A binder at this site must cover exposed hydrophobic side chains on a set of β-strands while accommodating the glutamates and arginines among them and the polar loops alongside. The target is a thioesterase domain-containing protein from Trichosporonaceae, and the binder is a 117-residue nanobody. All structures and changes in binding described here come from computation, not measurement.

Target sequence: MATETEQRQQQDTATDSRTRTMVPAVEEDTVLLARWLRRMPFAGDTFASSCRAIEAEPLPPINAKGGRDAEGWTAVYEVTVKPEWVNGMGGLHGAAAAWIVDMFTNTSINRLATDTWNPWGPSINIEMNYYAPAMIGTRLRVETVIERMGASISTCRCLISDATTGRRVAGGMHTTMRPAGRKHNPNILLLPERKKPFAKL

Starting nanobody: DVQLVESGGGVVQPGGSLRLSCVASGYNPSSSSVGWYRQAPGKEREKVAHISFFGSAFYADSAKGRFTISRDESKNTVYLQMNSLRPEDTAAYYCRARDSAKSADYWGQGTLVTVSS

Computed backbone of the complex, before any changes:
Amino acid sequence: MATETEQRQQQDTATDSRTRTMVPAVEEDTVLLARWLRRMPFAGDTFASSCRAIEAEPLPPINAKGGRDAEGWTAVYEVTVKPEWVNGMGGLHGAAAAWIVDMFTNTSINRLATDTWNPWGPSINIEMNYYAPAMIGTRLRVETVIERMGASISTCRCLISDATTGRRVAGGMHTTMRPAGRKHNPNILLLPERKKPFAKL
Amino acid sequence: DVQLVESGGGVVQPGGSLRLSCVASGYNPSSSSVGWYRQAPGKEREKVAHISFFGSAFYADSAKGRFTISRDESKNTVYLQMNSLRPEDTAAYYCRARDSAKSADYWGQGTLVTVSS
Repeated sequence: MATETEQRQQQDTATDSRTRTMVPAVEEDTVLLARWLRRMPFAGDTFASSCRAIEAEPLPPINAKGGRDAEGWTAVYEVTVKPEWVNGMGGLHGAAAAWIVDMFTNTSINRLATDTWNPWGPSINIEMNYYAPAMIGTRLRVETVIERMGASISTCRCLISDATTGRRVAGGMHTTMRPAGRKHNPNILLLPERKKPFAKL
Repeated sequence: DVQLVESGGGVVQPGGSLRLSCVASGYNPSSSSVGWYRQAPGKEREKVAHISFFGSAFYADSAKGRFTISRDESKNTVYLQMNSLRPEDTAAYYCRARDSAKSADYWGQGTLVTVSS
């Protein structure tokens, strides 16, 4: 039983599938991505203003247990480095790179959710490696690959590279754990827009 | 200027084994993934296996337990070891590399595998 996003991606695959292994994103994918990022009071607006969904593999079918066999699933996004994301030397701040890994891996995990299965939850580990600077205006290619998606633990890896040159900028691994309990987590990509995040202090 | 050349295809009986090779030249070591796809006549091309940018191998359900993808960096070569072959594995097999900068696929010309009595 496909979700709305799953149906769109399957339709795109059917129309363009002879030599293409990735389904190009449609405008709605970027809209949902930006909406999700804007929900984050910490830096969400600035990252949402620059983000694009680029492409992803077709969604794996829903299995007999109501989840997906999603290991290896790959999705690609893009952001362009803005002045407010840089360190004192004018290159992408390490914390901004970590933010990108955190949010875009969560995006990929939640794209795979079904009505009865979403292993997403709070972060229990984020590991980062830093390879090269990326200056203001650099288009960053953000590739995610699901390493593991079990009943309550998800691990997703992320590579940030310069979209023009292919040079690796940073990479990370994000492990999340769904809290103990009986409720599945809501799919964060489908939540309505948040009116005001917080009252003034 | 990435070139991929597959070899190792052939005709084999059900239950047999083949090892496919893909030799790359011009390949950027920072490319995000390499893999094997196949296409049977009249069907869409489908992934069989790939090695991700962090070096882990992933397999389609139809390949799990029977096929093994590996890479020999000293020879710039990717292998697909295919065991317990079945008639439904009959297809042209293509090596694929993905350039991390261009979101573009590079493909070899393919090598034919036929599994029949």

Residues are numbered sequentially along each chain, without an antibody numbering scheme. In the starting model, the binder's CDR2 lays Phe53, Phe54 and Phe58 around target Val145. CDR3 makes polar contacts with target Thr21, Glu55 and Arg141, and framework Lys47 forms a salt bridge with target Glu57.

## Design 1: S32N

S32N puts an amide in place of the hydroxyl of CDR1 Ser32, which has no consistent contact with the target. Predicted affinity is essentially unchanged, and the starting design is retained. Asn32 likewise finds no lasting partner.

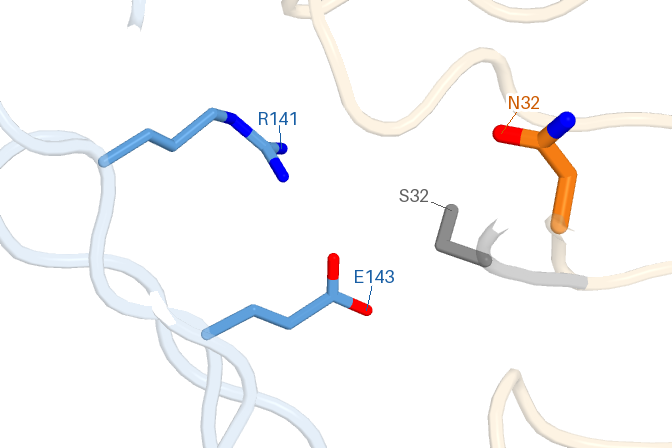
S32N, with the old side chain in gray, the new one in orange, and target Arg141 and Glu143 in blue. In every panel, a dashed line is a polar contact in that particular model; only those that persist from model to model count as bonds in the text.

## Design 2: A101V

A101V enlarges CDR3 Ala101, which grazes the target loop from Ala163 to Gly166. The design comes out ahead in the prediction and becomes the best design so far. Val101 touches the same loop just as lightly, so the contacts do not explain the gain. Its branched side chain may restrain CDR3.

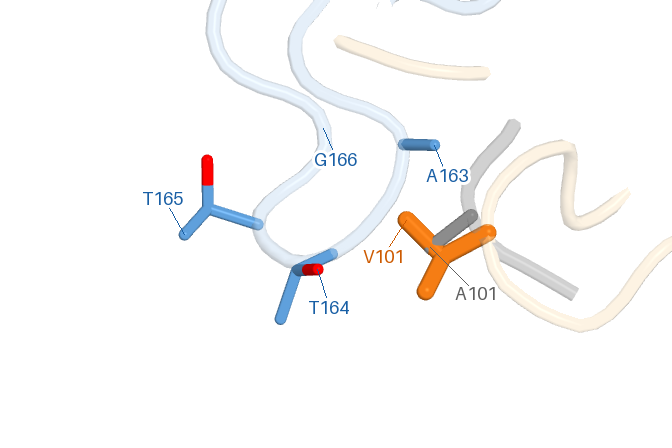
A101V beside target Ala163 to Gly166, with the old binder laid onto the new pose.

## Design 3: F53E

F53E introduces a charge at CDR2 Phe53, which rests against target Glu143, Val145, Arg157, Cys158 and Leu159 and makes a backbone hydrogen bond to Arg168. Predicted affinity decreases sharply. No reliable binding pose emerges, probably because a carboxylate covers the hydrophobic patch poorly and is repelled by target Glu143.

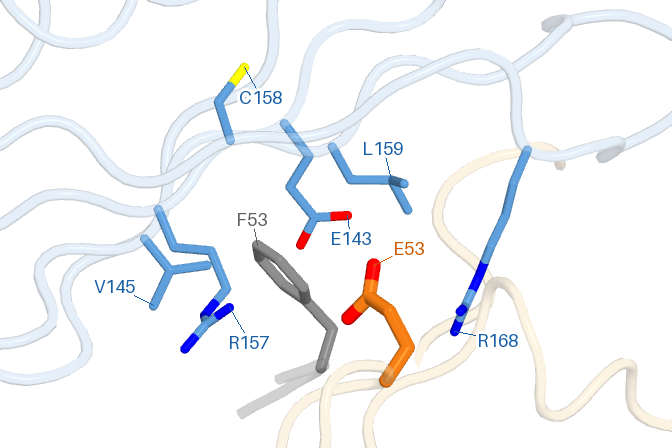
F53E among target Glu143, Val145, Arg157, Cys158, Leu159 and Arg168.

## Design 4: S100Y

S100Y places an aromatic ring at CDR3 Ser100, which lies against target Arg141 and makes a backbone hydrogen bond to it. The result is a poorer predicted binder than the best design so far. Tyr100 keeps that bond and leans on target Glu143, but the pose shifts, suggesting that the ring is too bulky for the original arrangement.

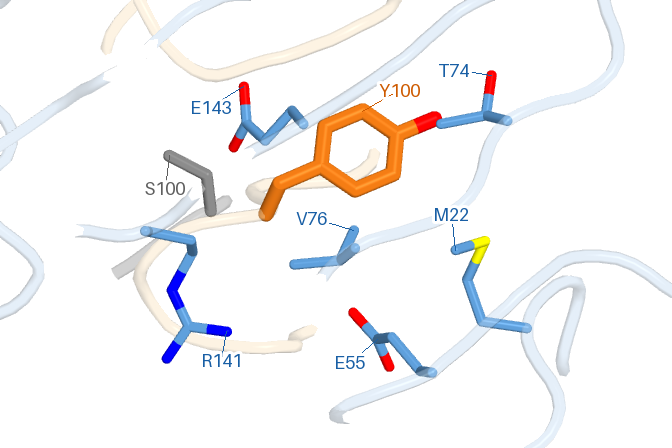
S100Y with target Met22, Glu55, Val76, Arg141 and Glu143.

## Design 5: S30E, H50R, D105N

S30E, H50R and D105N alter all three CDRs. Binder Ser30 brushes target Arg168, His50 sits against target Gly72, and Asp105 hydrogen-bonds to the side chain and backbone of target Thr21. The modelled interface deteriorates severely, and the binder cannot be placed with confidence. Altered charges or the longer arginine could be responsible, but their effects cannot be separated.

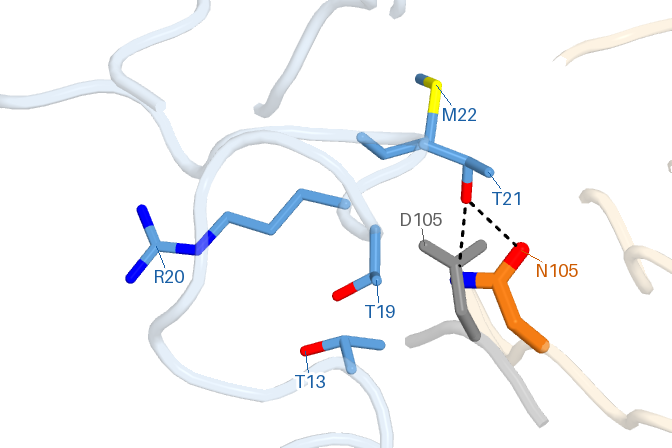
D105N with target Thr19, Arg20, Thr21 and Met22.

## Design 6: S30G

S30G removes the side chain of CDR1 Ser30, which only skims target Arg168. Predicted affinity increases, and the mutation is carried forward with A101V. Gly30 makes no persistent target contact, so the benefit may be indirect, perhaps a CDR1 backbone conformation that glycine adopts more easily.

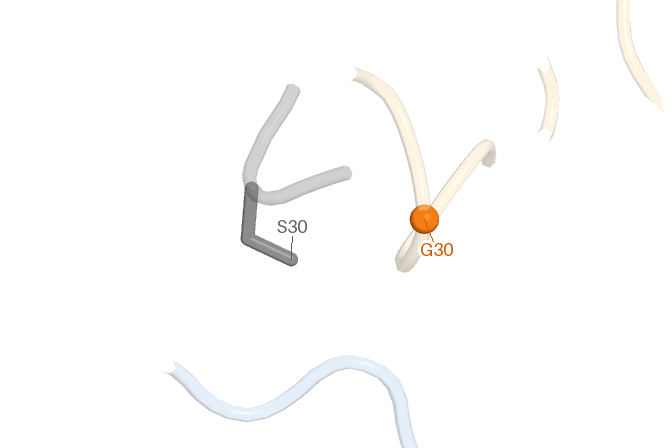
S30G, with the old binder laid onto the new pose and no target residue near enough to draw.

## Design 7: V101H

V101H substitutes an imidazole for the side chain of CDR3 Val101, which in the best design so far rests on target Thr164 and Thr165. This design comes out far behind in the prediction. His101 still meets the target loop, at Ala163, Thr165 and Gly166, so contact alone does not explain the loss. A larger, more polar ring may fit it less well than valine.

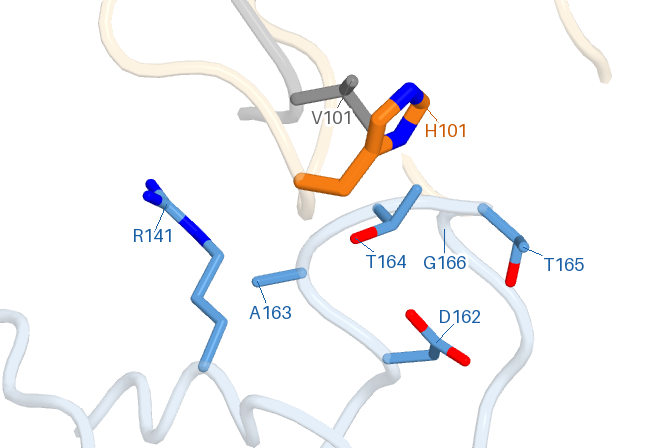
V101H beside target Arg141 and the loop from Asp162 to Gly166.

## Design 8: S100D

S100D adds a negative charge at CDR3 Ser100, whose backbone hydrogen-bonds to target Arg141. Predicted affinity decreases greatly, and the model gives no dependable pose. Although aspartate could pair with that arginine, target Glu143 is also close, and repulsion may outweigh the attraction.

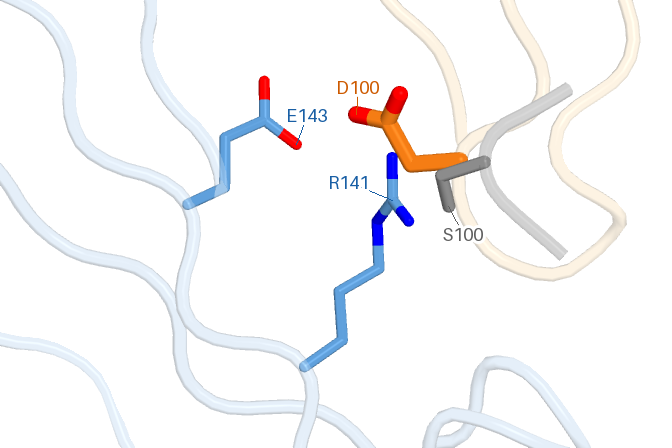
S100D laid onto the earlier pose, beside target Arg141 and Glu143.

## Design 9: R98S

R98S shortens CDR3 Arg98, which lies against target Met22 and forms a salt bridge with target Glu55, though close to the like-charged Arg141. The variant is a much poorer predicted binder, with no well-defined pose. Serine can supply neither the charge nor the reach, which apparently matter more than relief from repulsion.

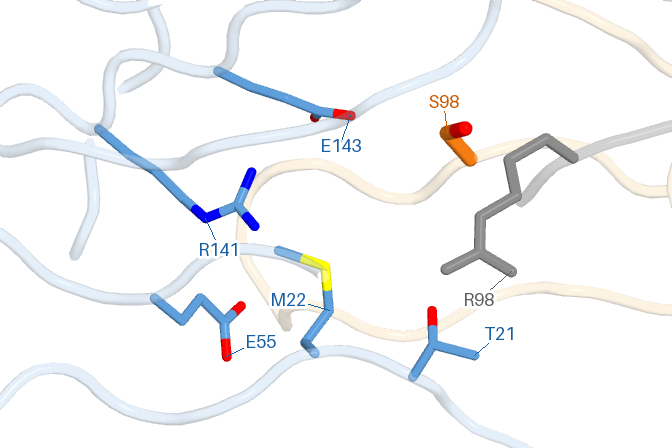
R98S with target Thr21, Met22, Glu55, Arg141 and Glu143.

## Design 10: F54N

F54N puts a small amide at CDR2 Phe54, whose ring covers target Val145, Glu147 and Arg157. The modelled interface deteriorates markedly, leaving the binder's position uncertain. Asparagine probably cannot replace the broad nonpolar contact with the valine and the aliphatic parts of its charged neighbours.

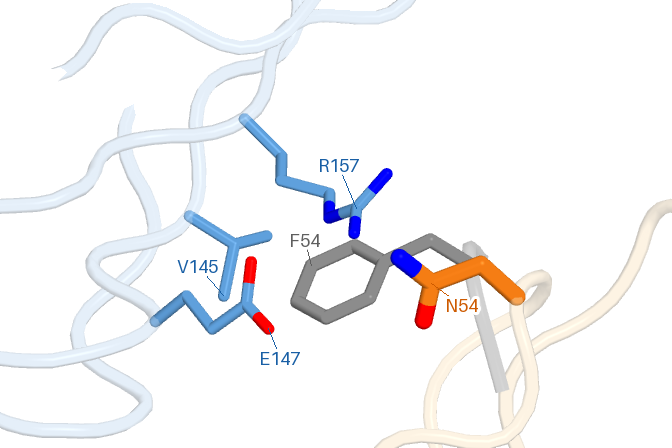
F54N laid onto the earlier pose, with target Val145, Glu147 and Arg157.

## Design 11: F53M, F54R, R98H

F53M and F54R replace the binder rings over target Val145 and Arg157, while R98H replaces the salt-bridge partner of target Glu55. The combination comes out well behind in the prediction and yields no trustworthy pose. Loss of both aromatic packing and the ion pair is a plausible cause, though no single mutation can be blamed.

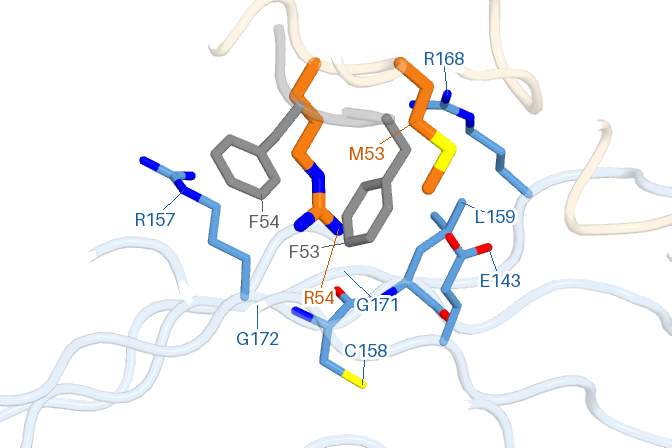
F53M and F54R laid onto the earlier pose, near target Glu143, Arg157, Leu159 and Arg168.

## Design 12: F53L, F54Y, D105Y

F53L and F54Y are milder mutations of the binder rings on the target strands, and D105Y replaces the aspartate bonded to target Thr21. Predicted affinity decreases steeply, and the new contacts cannot be assigned reliably. The patch may be selective for shape, or Tyr105 may disrupt the contact with target Thr21; this design does not distinguish the two.

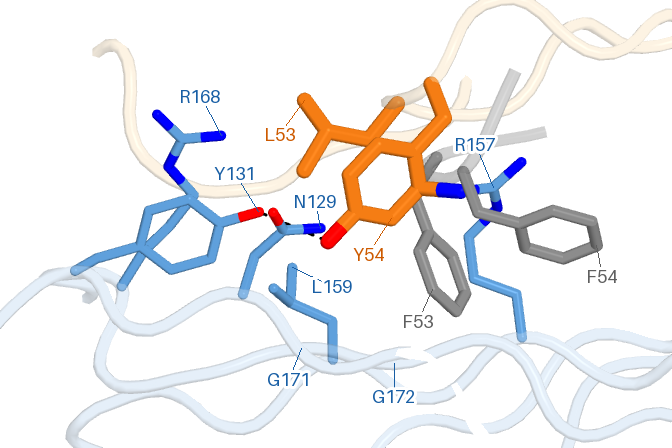
F53L and F54Y with target Asn129, Tyr131, Arg157, Leu159 and Arg168.

## Design 13: S31P, H50F, S103G

S31P and S103G change binder serines that lightly touch the target, the former at Arg168 and the latter at Glu55 and Arg141. H50F changes the ring against target Gly72. Together they give a far poorer predicted binder, without a settled pose. Proline and glycine may disturb the loop conformations, and phenylalanine lacks histidine's polar atoms, but the cause is unresolved.

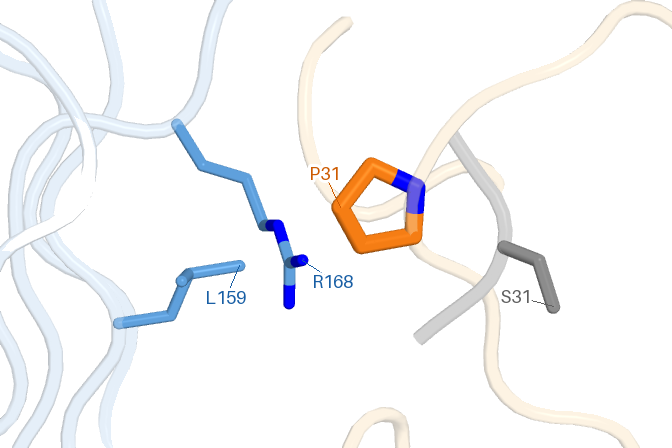
S31P near target Leu159 and Arg168.

## Design 14: R96K

R96K keeps the positive charge of CDR3 Arg96, which lies against target Thr21 and hydrogen-bonds to it. The design comes out behind in the prediction. Lys96 makes the same kinds of contact, leaving the difference unexplained, although arginine's flat guanidinium group may offer better geometry.

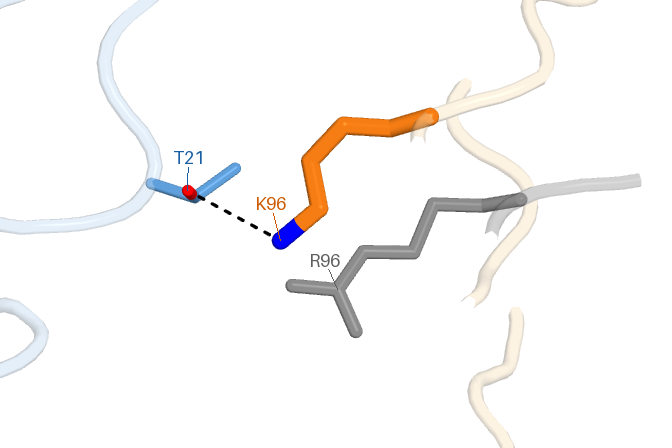
R96K beside target Thr21.

## Design 15: V101A

V101A restores the starting alanine at CDR3 Val101, which sits on target Thr164 and Thr165. The modelled interface deteriorates substantially. Ala101 only grazes the loop, and the pose shifts. Binder Ser56 gains a hydrogen bond to target Glu147, but Phe54 leaves target Val145 and Glu147, and Asp105 loses its bond to the backbone of target Thr21. Valine therefore seems to help position distant parts of the interface.

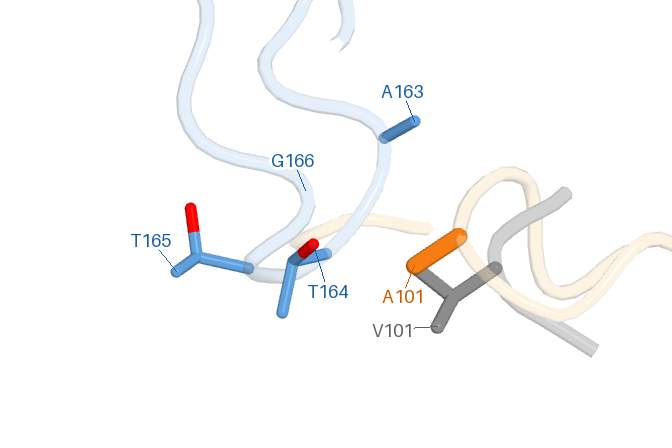
V101A beside target Ala163, Thr164, Thr165 and Gly166.

## Design 16: S32N, F53L, F54R

S32N alters binder Ser32, now just touching target Glu143, while F53L and F54R replace the rings around target Val145 and Arg157. There is a large decrease in predicted affinity, and no convincing pose is found. Lost aromatic packing and a new positive charge near target Arg157 are likely contributors, though neither is tested alone here.

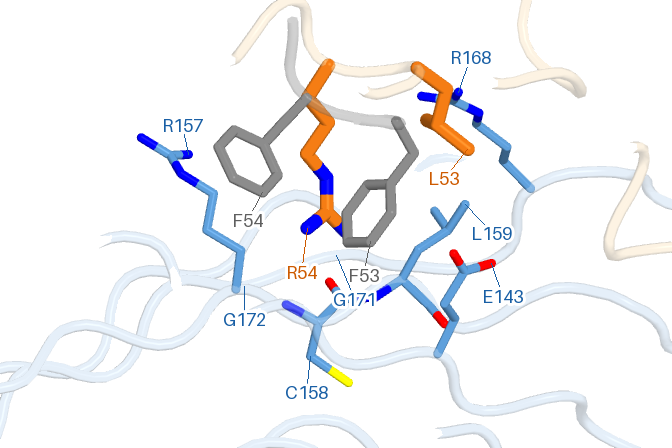
F53L and F54R laid onto the earlier pose, near target Glu143, Arg157, Leu159 and Arg168.

## Design 17: H50N, S100A, D105G

H50N, S100A and D105G shrink the binder residues that contact target Gly72, Arg141 and Thr21, respectively. The design falls far behind in the prediction, and its placement on the target is unclear. Giving up packing and polar groups in several places may be too costly, but the share of each is unknown.

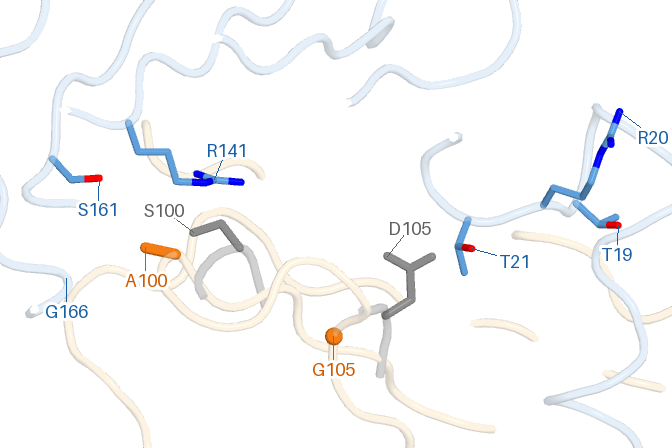
S100A and D105G with target Thr19, Thr21, Arg141, Ser161 and Gly166.

## Design 18: S31I, S32N, S100T

S31I and S32N replace CDR1 serines that brush target Arg168 and Glu143, respectively, and S100T adds a methyl group to the CDR3 serine against target Arg141. Predicted affinity increases greatly, and all three mutations are kept.

Asn32 hydrogen-bonds to target Glu143 and Arg168, while Ile31 still only skims that arginine. Thr100 retains the backbone bond to target Arg141 and both rests on and hydrogen-bonds to target Glu143. Elsewhere, binder Pro29 settles against target Gly166, Val101 gains contact with target Ala163 and a backbone bond to Arg141, and binder Arg98 no longer crowds the like charge of that arginine. A polar network around target Glu143 probably underlies the gain. No mutation can take sole credit, and the neutral result of S32N in the starting design suggests that asparagine needs its new surroundings.

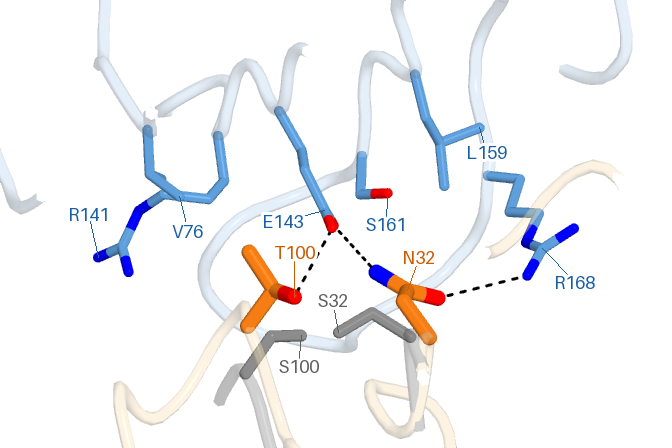
S100T and S32N with target Arg141, Glu143, Leu159, Ser161 and Arg168.

## The resulting interface

Design 18 is the best overall and a far better predicted binder than the start, with a confidently modelled interface. It carries S30G, S31I, S32N, S100T and A101V.

Final nanobody: DVQLVESGGGVVQPGGSLRLSCVASGYNPGINSVGWYRQAPGKEREKVAHISFFGSAFYADSAKGRFTISRDESKNTVYLQMNSLRPEDTAAYYCRARDTVKSADYWGQGTLVTVSS

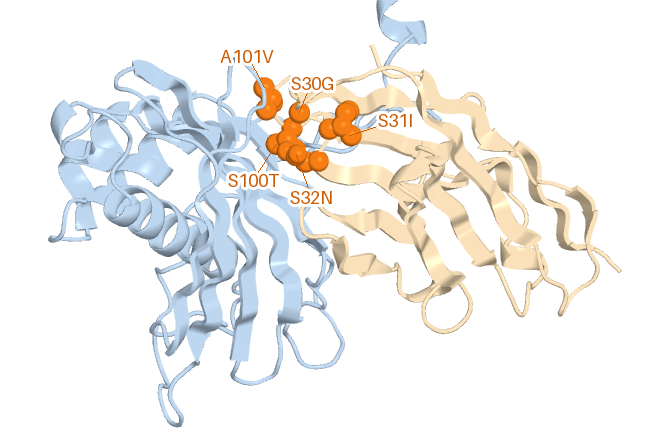
The whole final complex, with the target in pale blue, the binder in pale orange, and side chains that differ from the start as orange spheres.

The predictions favor an aromatic core, with binder Phe53 and Phe54 covering the target strands around Val145, Arg157 and Leu159. Glutamate at 53 and asparagine at 54 are each strongly disfavored, while conservative replacements are tested only in combinations, all unfavorable. Binder Phe58 extends this core but is never varied.

Around the core, the predictions favor binder Arg98 for its salt bridge to target Glu55, and arginine over lysine at 96 against target Thr21. Binder His50 and Asp105 are reasonable to keep, although the evidence comes only from combined mutations. Valine suits position 101 better than either alanine or histidine, and glycine is preferred to serine at 30.

Facing target Glu143 and its neighbouring arginines, the predictions favor compact, neutral hydrogen-bonding side chains: Asn32 and Thr100, introduced together with Ile31. The changes to avoid are a bulky ring or an acid at binder position 100, loss of the long basic side chain at 98, and polar replacements for the CDR2 rings.